Scientist: The target is a CUB domain of rat cubilin: CGGIYNESSGILRSPSYSYSNYPNNLYCVYSLHVRSSRVIIIRFNDFDVAPSNLCAHDFLEVFDGPSIGNRSLGKFCGSTRPQTVKSTNSSLTLLFKTDSSQTARGWKIFFRET

The starting minibinder is: SNMTLEEAIAAAREVRDEIRALGITDAGLRRRYRIIADDLRDVAGGPEDLTDRDRLILMRYVLSELRELRRDVRAFRAAQ

Computed backbone of the complex, before any changes:
């Protein structure tokens, strides 16, 4: 799961999206890179990640830069679709982490440079 | 491509019907159809914040996937 994406736009899906709930015990890293003069917009087409206090268990987290060490733009769980997220530079990283229990439908994201 | 949303839906249904008529139980081919069908639903009536430009970009991705699925279904049929 996860990967490196160098396209100007695309669609990302949680594992098993449209087919079944996402699996337990995931650690998926998605690295997005666009042209150096551009930034990245993410729109959430669908979002359903098992809720927990402070999203401590299952979550999708978005980082402003080429790694999970960069500033977090948000950590999301639950069934409410997050608002559009925008990077400040030409790279953006997503982390989808799931624990050993409770799963949900997952997520589907559209991204593009702007 | 220049295909309308209605034409894309019809083309996807033709591929679905071909899979069914051939008795194809291949989970990979059936999963790819489900993904295309779900993507077409988003183009037609997805989230409120999708712009017309976003829908056009999504449609291009869907049409590319549909073309490849149709080719692979035909190849699967020919290998029977």
């Amino acid at each position: 799961c996860g990967g490196i994406y160098n396209e100007s736009s695309g669609i990302l899906r949680s594992p098993s999206y449209s087919y079944s709930n996402y699996p337990n015990n995931l650690y998926c890293v998605y690295s997005l890179h666009v042209r150096s003069s551009r930034v990245i917009i993410i729109r959430f087409n669908d979002f359903d990640v098992a809720p927990s206090n402070l999203c401590a268990h299952d979550f999708l987290e978005v980082f402003d830069g080429p790694s999970i060490g960069n500033r977090s733009l948000g950590k999301f769980c639950g069934s409410t679709r997050p608002q559009t997220v925008k990077s400040t530079n030409s790279s953006l990283t997503l982390l989808f982490k799931t624990d050993s229990s409770q799963t949900a439908r997952g997520w589907k994201i559209f991204f593009r440079e702007t | 491509s220049n295909m309308t949303l209605e034409e894309a839906i019809a083309a996807a249904r033709e591929v679905r019907d071909e899979i069914r008529a051939l008795g194809i139980t291949d989970a990979g081919l059936r999963r790819r159809y489900r993904i295309i069908a779900d993507d077409l639903r988003d183009v037609a009536g997805g989230p409120e914040d999708l712009t017309d430009r976003d829908r056009l970009i999504l449609m291009r991705y869907v049409l590319s996937e549909l073309r490849e699925l149709r080719r692979d279904v035909r190849a699967f049929r020919a290998a029977q």

Every structure and every effect on binding discussed here is a computational prediction, not a measurement.

What does E14->R do in the binder's first helix?

Colleague: The starting design has no reliable placement on the target, so E14 has no contacts to describe. The mutant ranks better and is kept. It now settles on the target, but R14 makes no lasting contact, so contacts don't explain the gain.

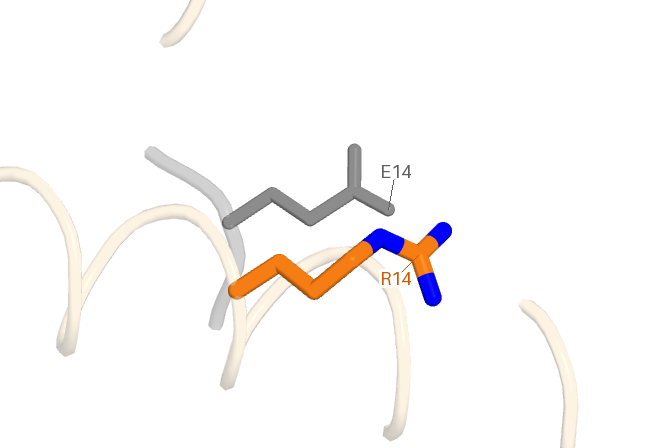
E14->R, with the old side chain gray and the new one orange; target residues are blue in close-ups, but none is near enough here. Only one of the repeated predictions is pictured each time, with dashes for its possible hydrogen bonds; a bond that most other predictions lack is treated as absent in the text.

Scientist: And E65->D in the third helix?

Colleague: E65 has no consistent target partner in this design. The mutant ranks worse and is dropped. Its placement becomes uncertain, for reasons the contacts don't reveal.

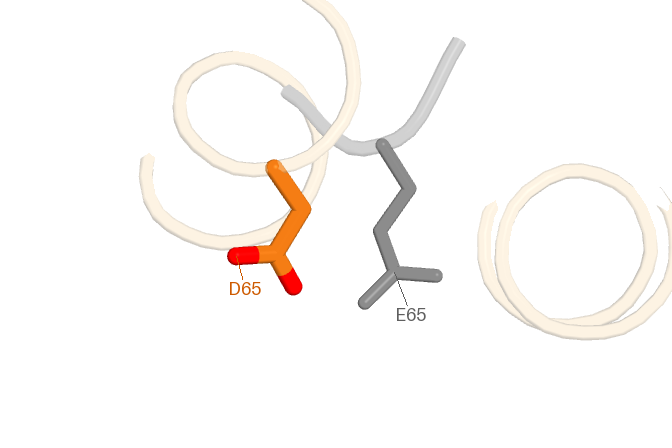
E65->D, with no target residue near enough to draw.

Scientist: What about D39->E in the second helix?

Colleague: D39 forms salt bridges with the target's R13 and K108. The mutant outperforms the best design so far in silico and replaces it. The binder shifts, and E39 lies against K108, bridging to it alone. Binder R31 trades target Y19 for S20 and a hydrogen bond to N21, binder R32 gains target S18, and binder D42 loses target N45 and K108. The longer acid may allow a better seating while keeping a charge pair.

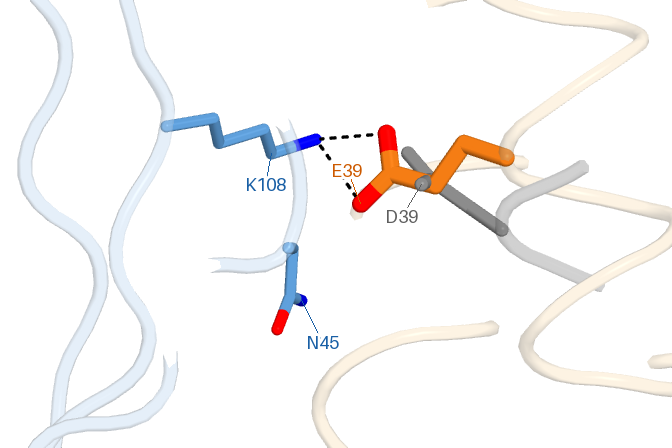
D39->E beside target N45 and K108, with the old binder laid onto the new pose.

Scientist: How does R32->F fare in that helix?

Colleague: R32 rests against the target's loop residues S18 and Y19. This mutant ranks far worse, so arginine stays. No dependable binding arrangement emerges. Perhaps a rigid, nonpolar ring suits that hydroxyl-bearing loop less than a flexible, charged chain does.

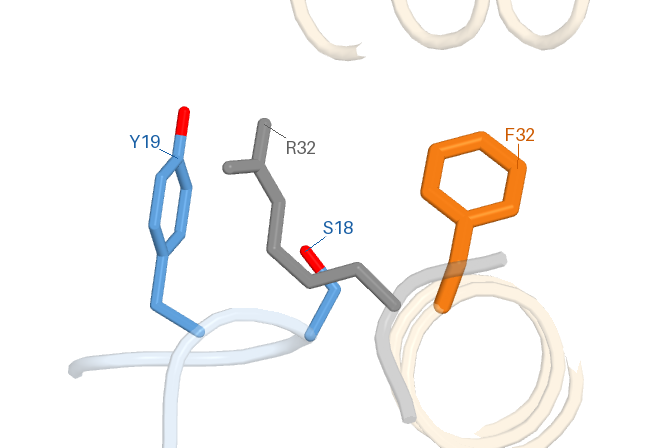
R32->F laid onto the earlier pose, beside target S18 and Y19.

Scientist: What happens with D54->A in the third helix?

Colleague: D54 contacts target F110 and R112, forming a salt bridge with the arginine. Alanine underperforms by a wide margin in silico and is discarded. The binder loses its defined position, plausibly because a methyl group cannot pair with R112.

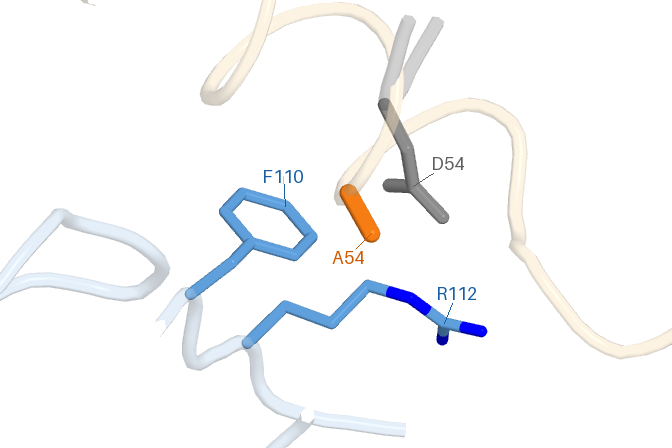
D54->A laid onto the earlier pose, beside target F110 and R112.

Scientist: And P47->Q, in the loop between the second and third helices?

Colleague: P47 only grazes target R43. The mutant ranks far worse, and proline remains. Q47 hydrogen-bonds to R43, and binder E39 to target N45, but the binder's D42 and D49 both lose their salt bridges to R43, and D49 no longer lies against it. Proline's rigidity probably helps position those acids.

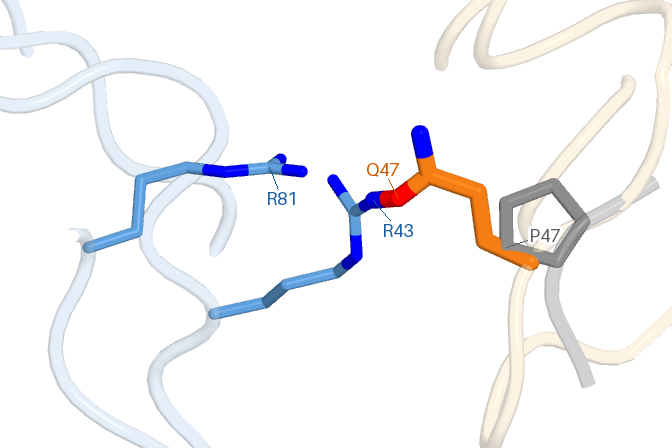
P47->Q with target R43 and R81.

Scientist: What does L50->F do in the same loop?

Colleague: L50 sits against target R43. In silico, phenylalanine underperforms heavily, so leucine is retained. The mutant cannot be placed reliably; the larger, flat ring may not fit where leucine does.

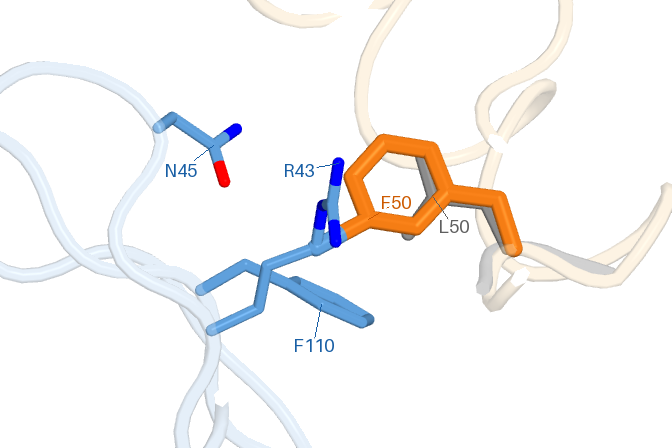
L50->F with target R43, N45 and F110.

Scientist: What about E6->A in the first helix together with V62->I in the third?

Colleague: Neither original residue has a lasting target contact. The pair ranks better, and both carry forward. Neither new side chain engages the target, although binder E39 gains a hydrogen bond to target N45. The benefit may be indirect, through helix stability or internal packing, and can't be assigned to either substitution.

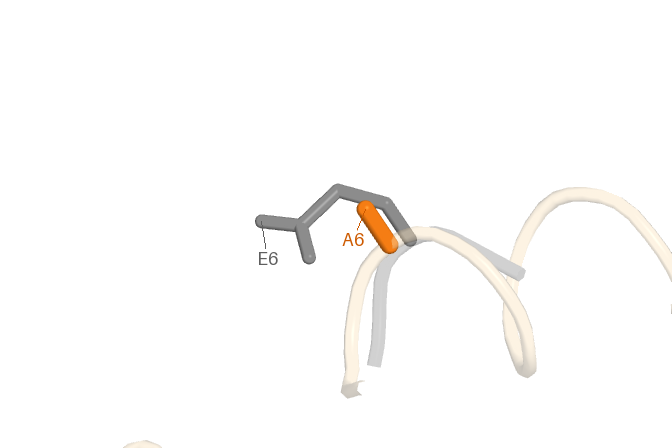
E6->A, with no target residue close enough to show.

Scientist: How about D54->N?

Colleague: D54 still touches target F110 and pairs with R112. Asparagine ranks far worse and is rejected. The complex has no clear arrangement. Since asparagine is about aspartate's size but neutral, the charge seems to be what matters.

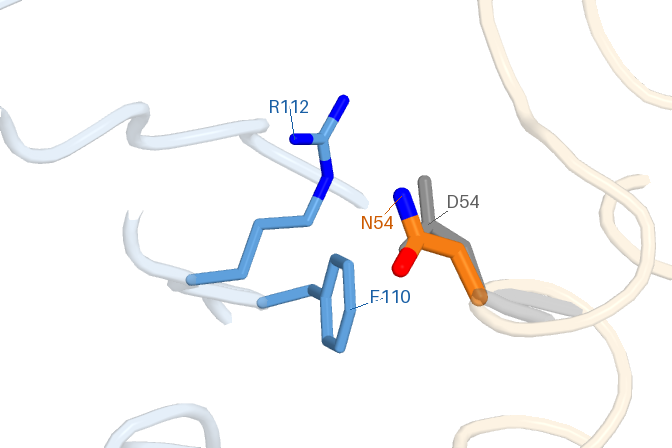
D54->N overlaid on the earlier pose, with target F110 and R112.

Scientist: And E39->L?

Colleague: E39 hydrogen-bonds to target N45 and lies along K108, forming a salt bridge. The mutant underperforms greatly in silico, so glutamate stays. No reliable placement survives, probably because leucine can supply neither polar interaction.

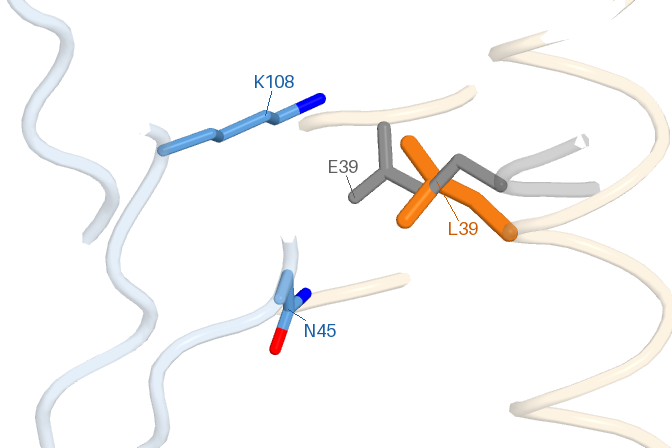
E39->L overlaid on the earlier pose, with target N45 and K108.

Scientist: What does D54->A do now that the binder carries A6 and I62?

Colleague: D54 has the same target partners, F110 and R112. Again the mutant ranks far worse and is dropped. Its position is uncertain once more, reinforcing the case for a negative charge facing R112.

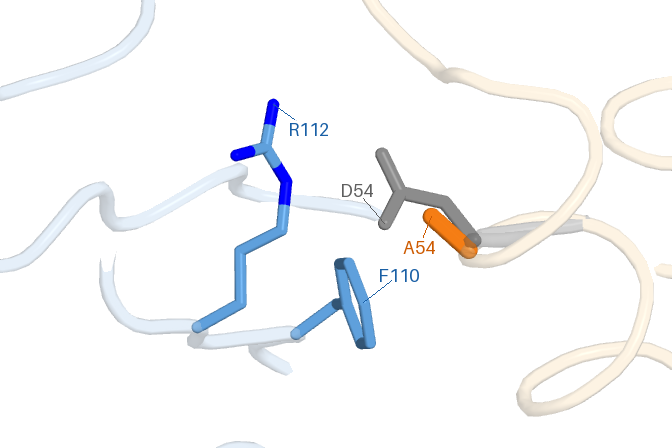
D54->A overlaid on the earlier pose, with target F110 and R112.

Scientist: And E65->D on the best design so far?

Colleague: In this design, E65 forms salt bridges with target R13 and K108. This time the substitution ranks better and is kept. D65 holds both bridges, and a shorter acid may give up less flexibility in making them. Its earlier loss came when this position had no steady partner, so its effect apparently depends on the surrounding design and pose.

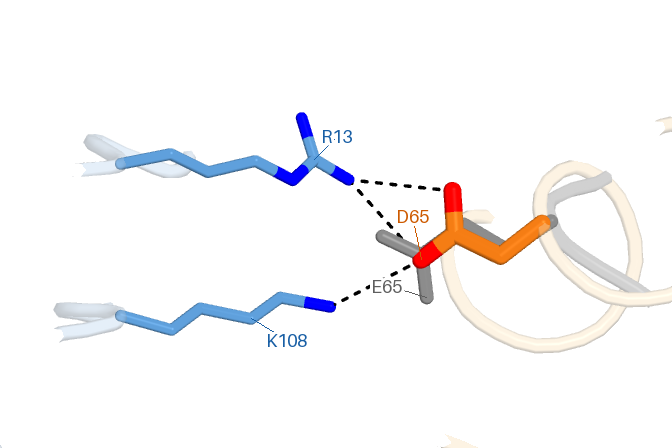
E65->D with target R13 and K108.

Scientist: What comes of I57->T in the third helix?

Colleague: I57 leans on target F110. The mutant ranks about the same, so isoleucine remains. T57 only brushes target S9 and F110, suggesting that close packing here contributes little.

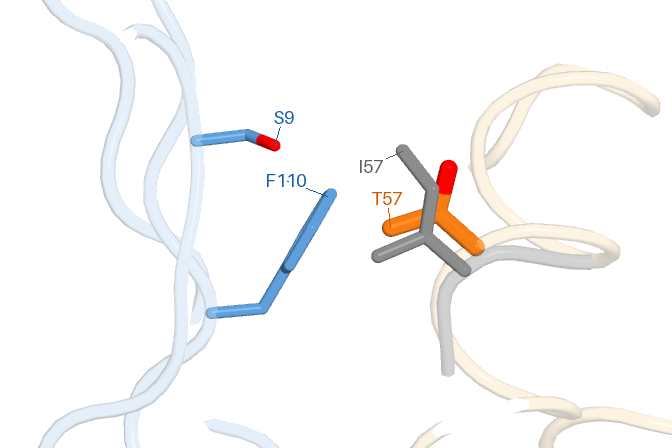
I57->T with target S9 and F110.

Scientist: And Y61->D, a turn farther along?

Colleague: Y61 rests on target I11. The mutant outperforms the best design so far in silico and takes its place. D61 keeps that contact and adds salt bridges to target R13 and K108, while binder L58 gains target I11 and N45. Binder D65 loses its bridge to K108, and binder R31 and D54 lose packing against target S20 and R112, respectively. A compact acid beside two basic residues likely outweighs those losses.

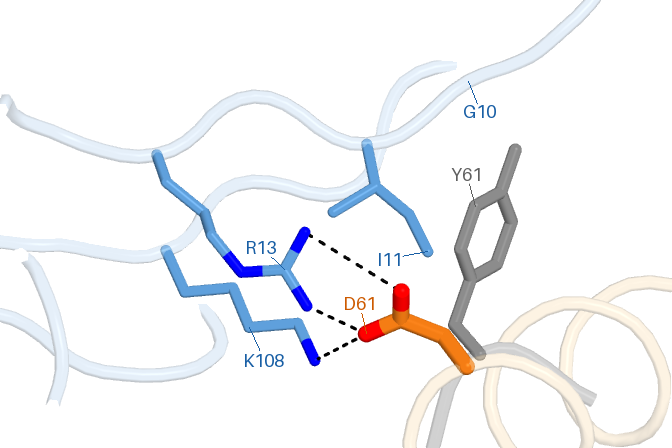
Y61->D with target G10, I11, R13 and K108.

Scientist: What about D61->E combined with D65->T?

Colleague: D61 touches target I11 and bridges to R13 and K108, while D65 bridges to R13. Together the substitutions rank far worse, and neither is kept. E61 preserves its partners and also lies against R13, and binder R31 regains target S20, but T65 has no lasting contact. Losing that second acid at R13 is a plausible cause, though the longer E61 could also contribute.

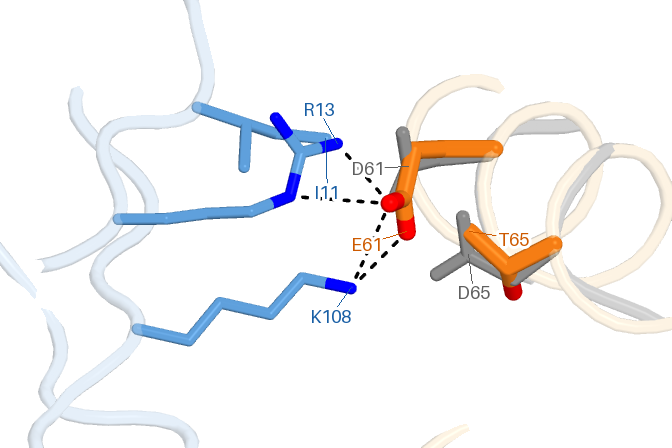
D61->E and D65->T with target I11, R13 and K108.

Scientist: And R41->A in the second helix with G46->P in the loop after it?

Colleague: Neither R41 nor G46 consistently touches the target. The ranking is essentially unchanged, and the pair isn't adopted. The new residues make no steady contact either, which fits a neutral result.

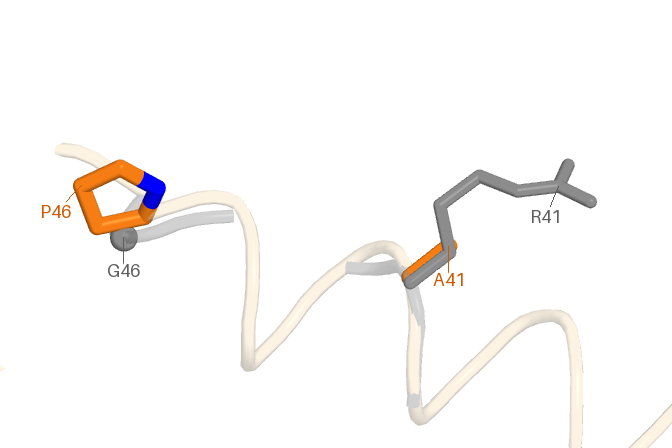
R41->A and G46->P, with no target residue near enough to draw.

Scientist: Which design is best overall?

Colleague: The one carrying E6->A, E14->R, D39->E, Y61->D, V62->I and E65->D. It ranks far better than the start, and its interface is predicted with confidence: SNMTLAEAIAAARRVRDEIRALGITDAGLRRRYRIIADELRDVAGGPEDLTDRDRLILMRDILSDLRELRRDVRAFRAAQ

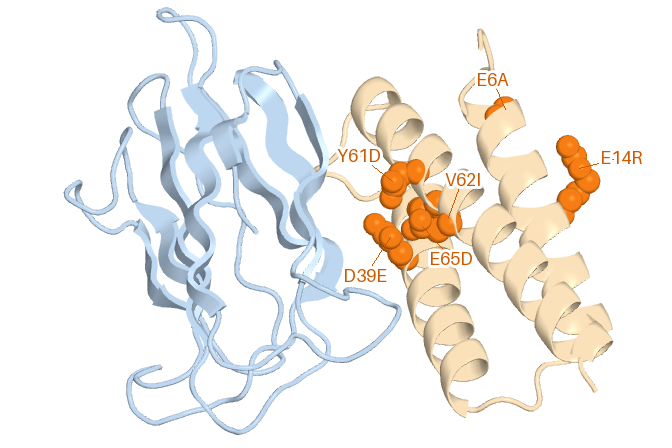
The whole final complex, with the target pale blue, the binder pale orange and side chains that differ from the start as orange spheres.

Scientist: What does this target want from a binder?

Colleague: The predictions favor acids facing its basic residues. Binder D54 pairs with target R112, E39 with K108, D61 with R13 and K108, and D65 with R13. Binder D42 and D49 hold target R43, with D42 also reaching R81. Length appears to matter too: this pose favors glutamate at binder position 39 and aspartate at 65.

Around those charges, the binder's aliphatic L50, I57 and L58 cover target F110, though position 57 tolerates threonine. Along the target's loops, binder I35 meets Y17, S18 and R105, binder R32 meets S18 and Y19, and binder R31 and E68 hydrogen-bond to N21 and Y19, respectively.

The predictions disfavor removing the binder's charge at 39 or 54, and possibly 65, putting phenylalanine at 32 or 50, or exchanging the loop's P47 for glutamine, where new hydrogen bonds come at the expense of salt bridges.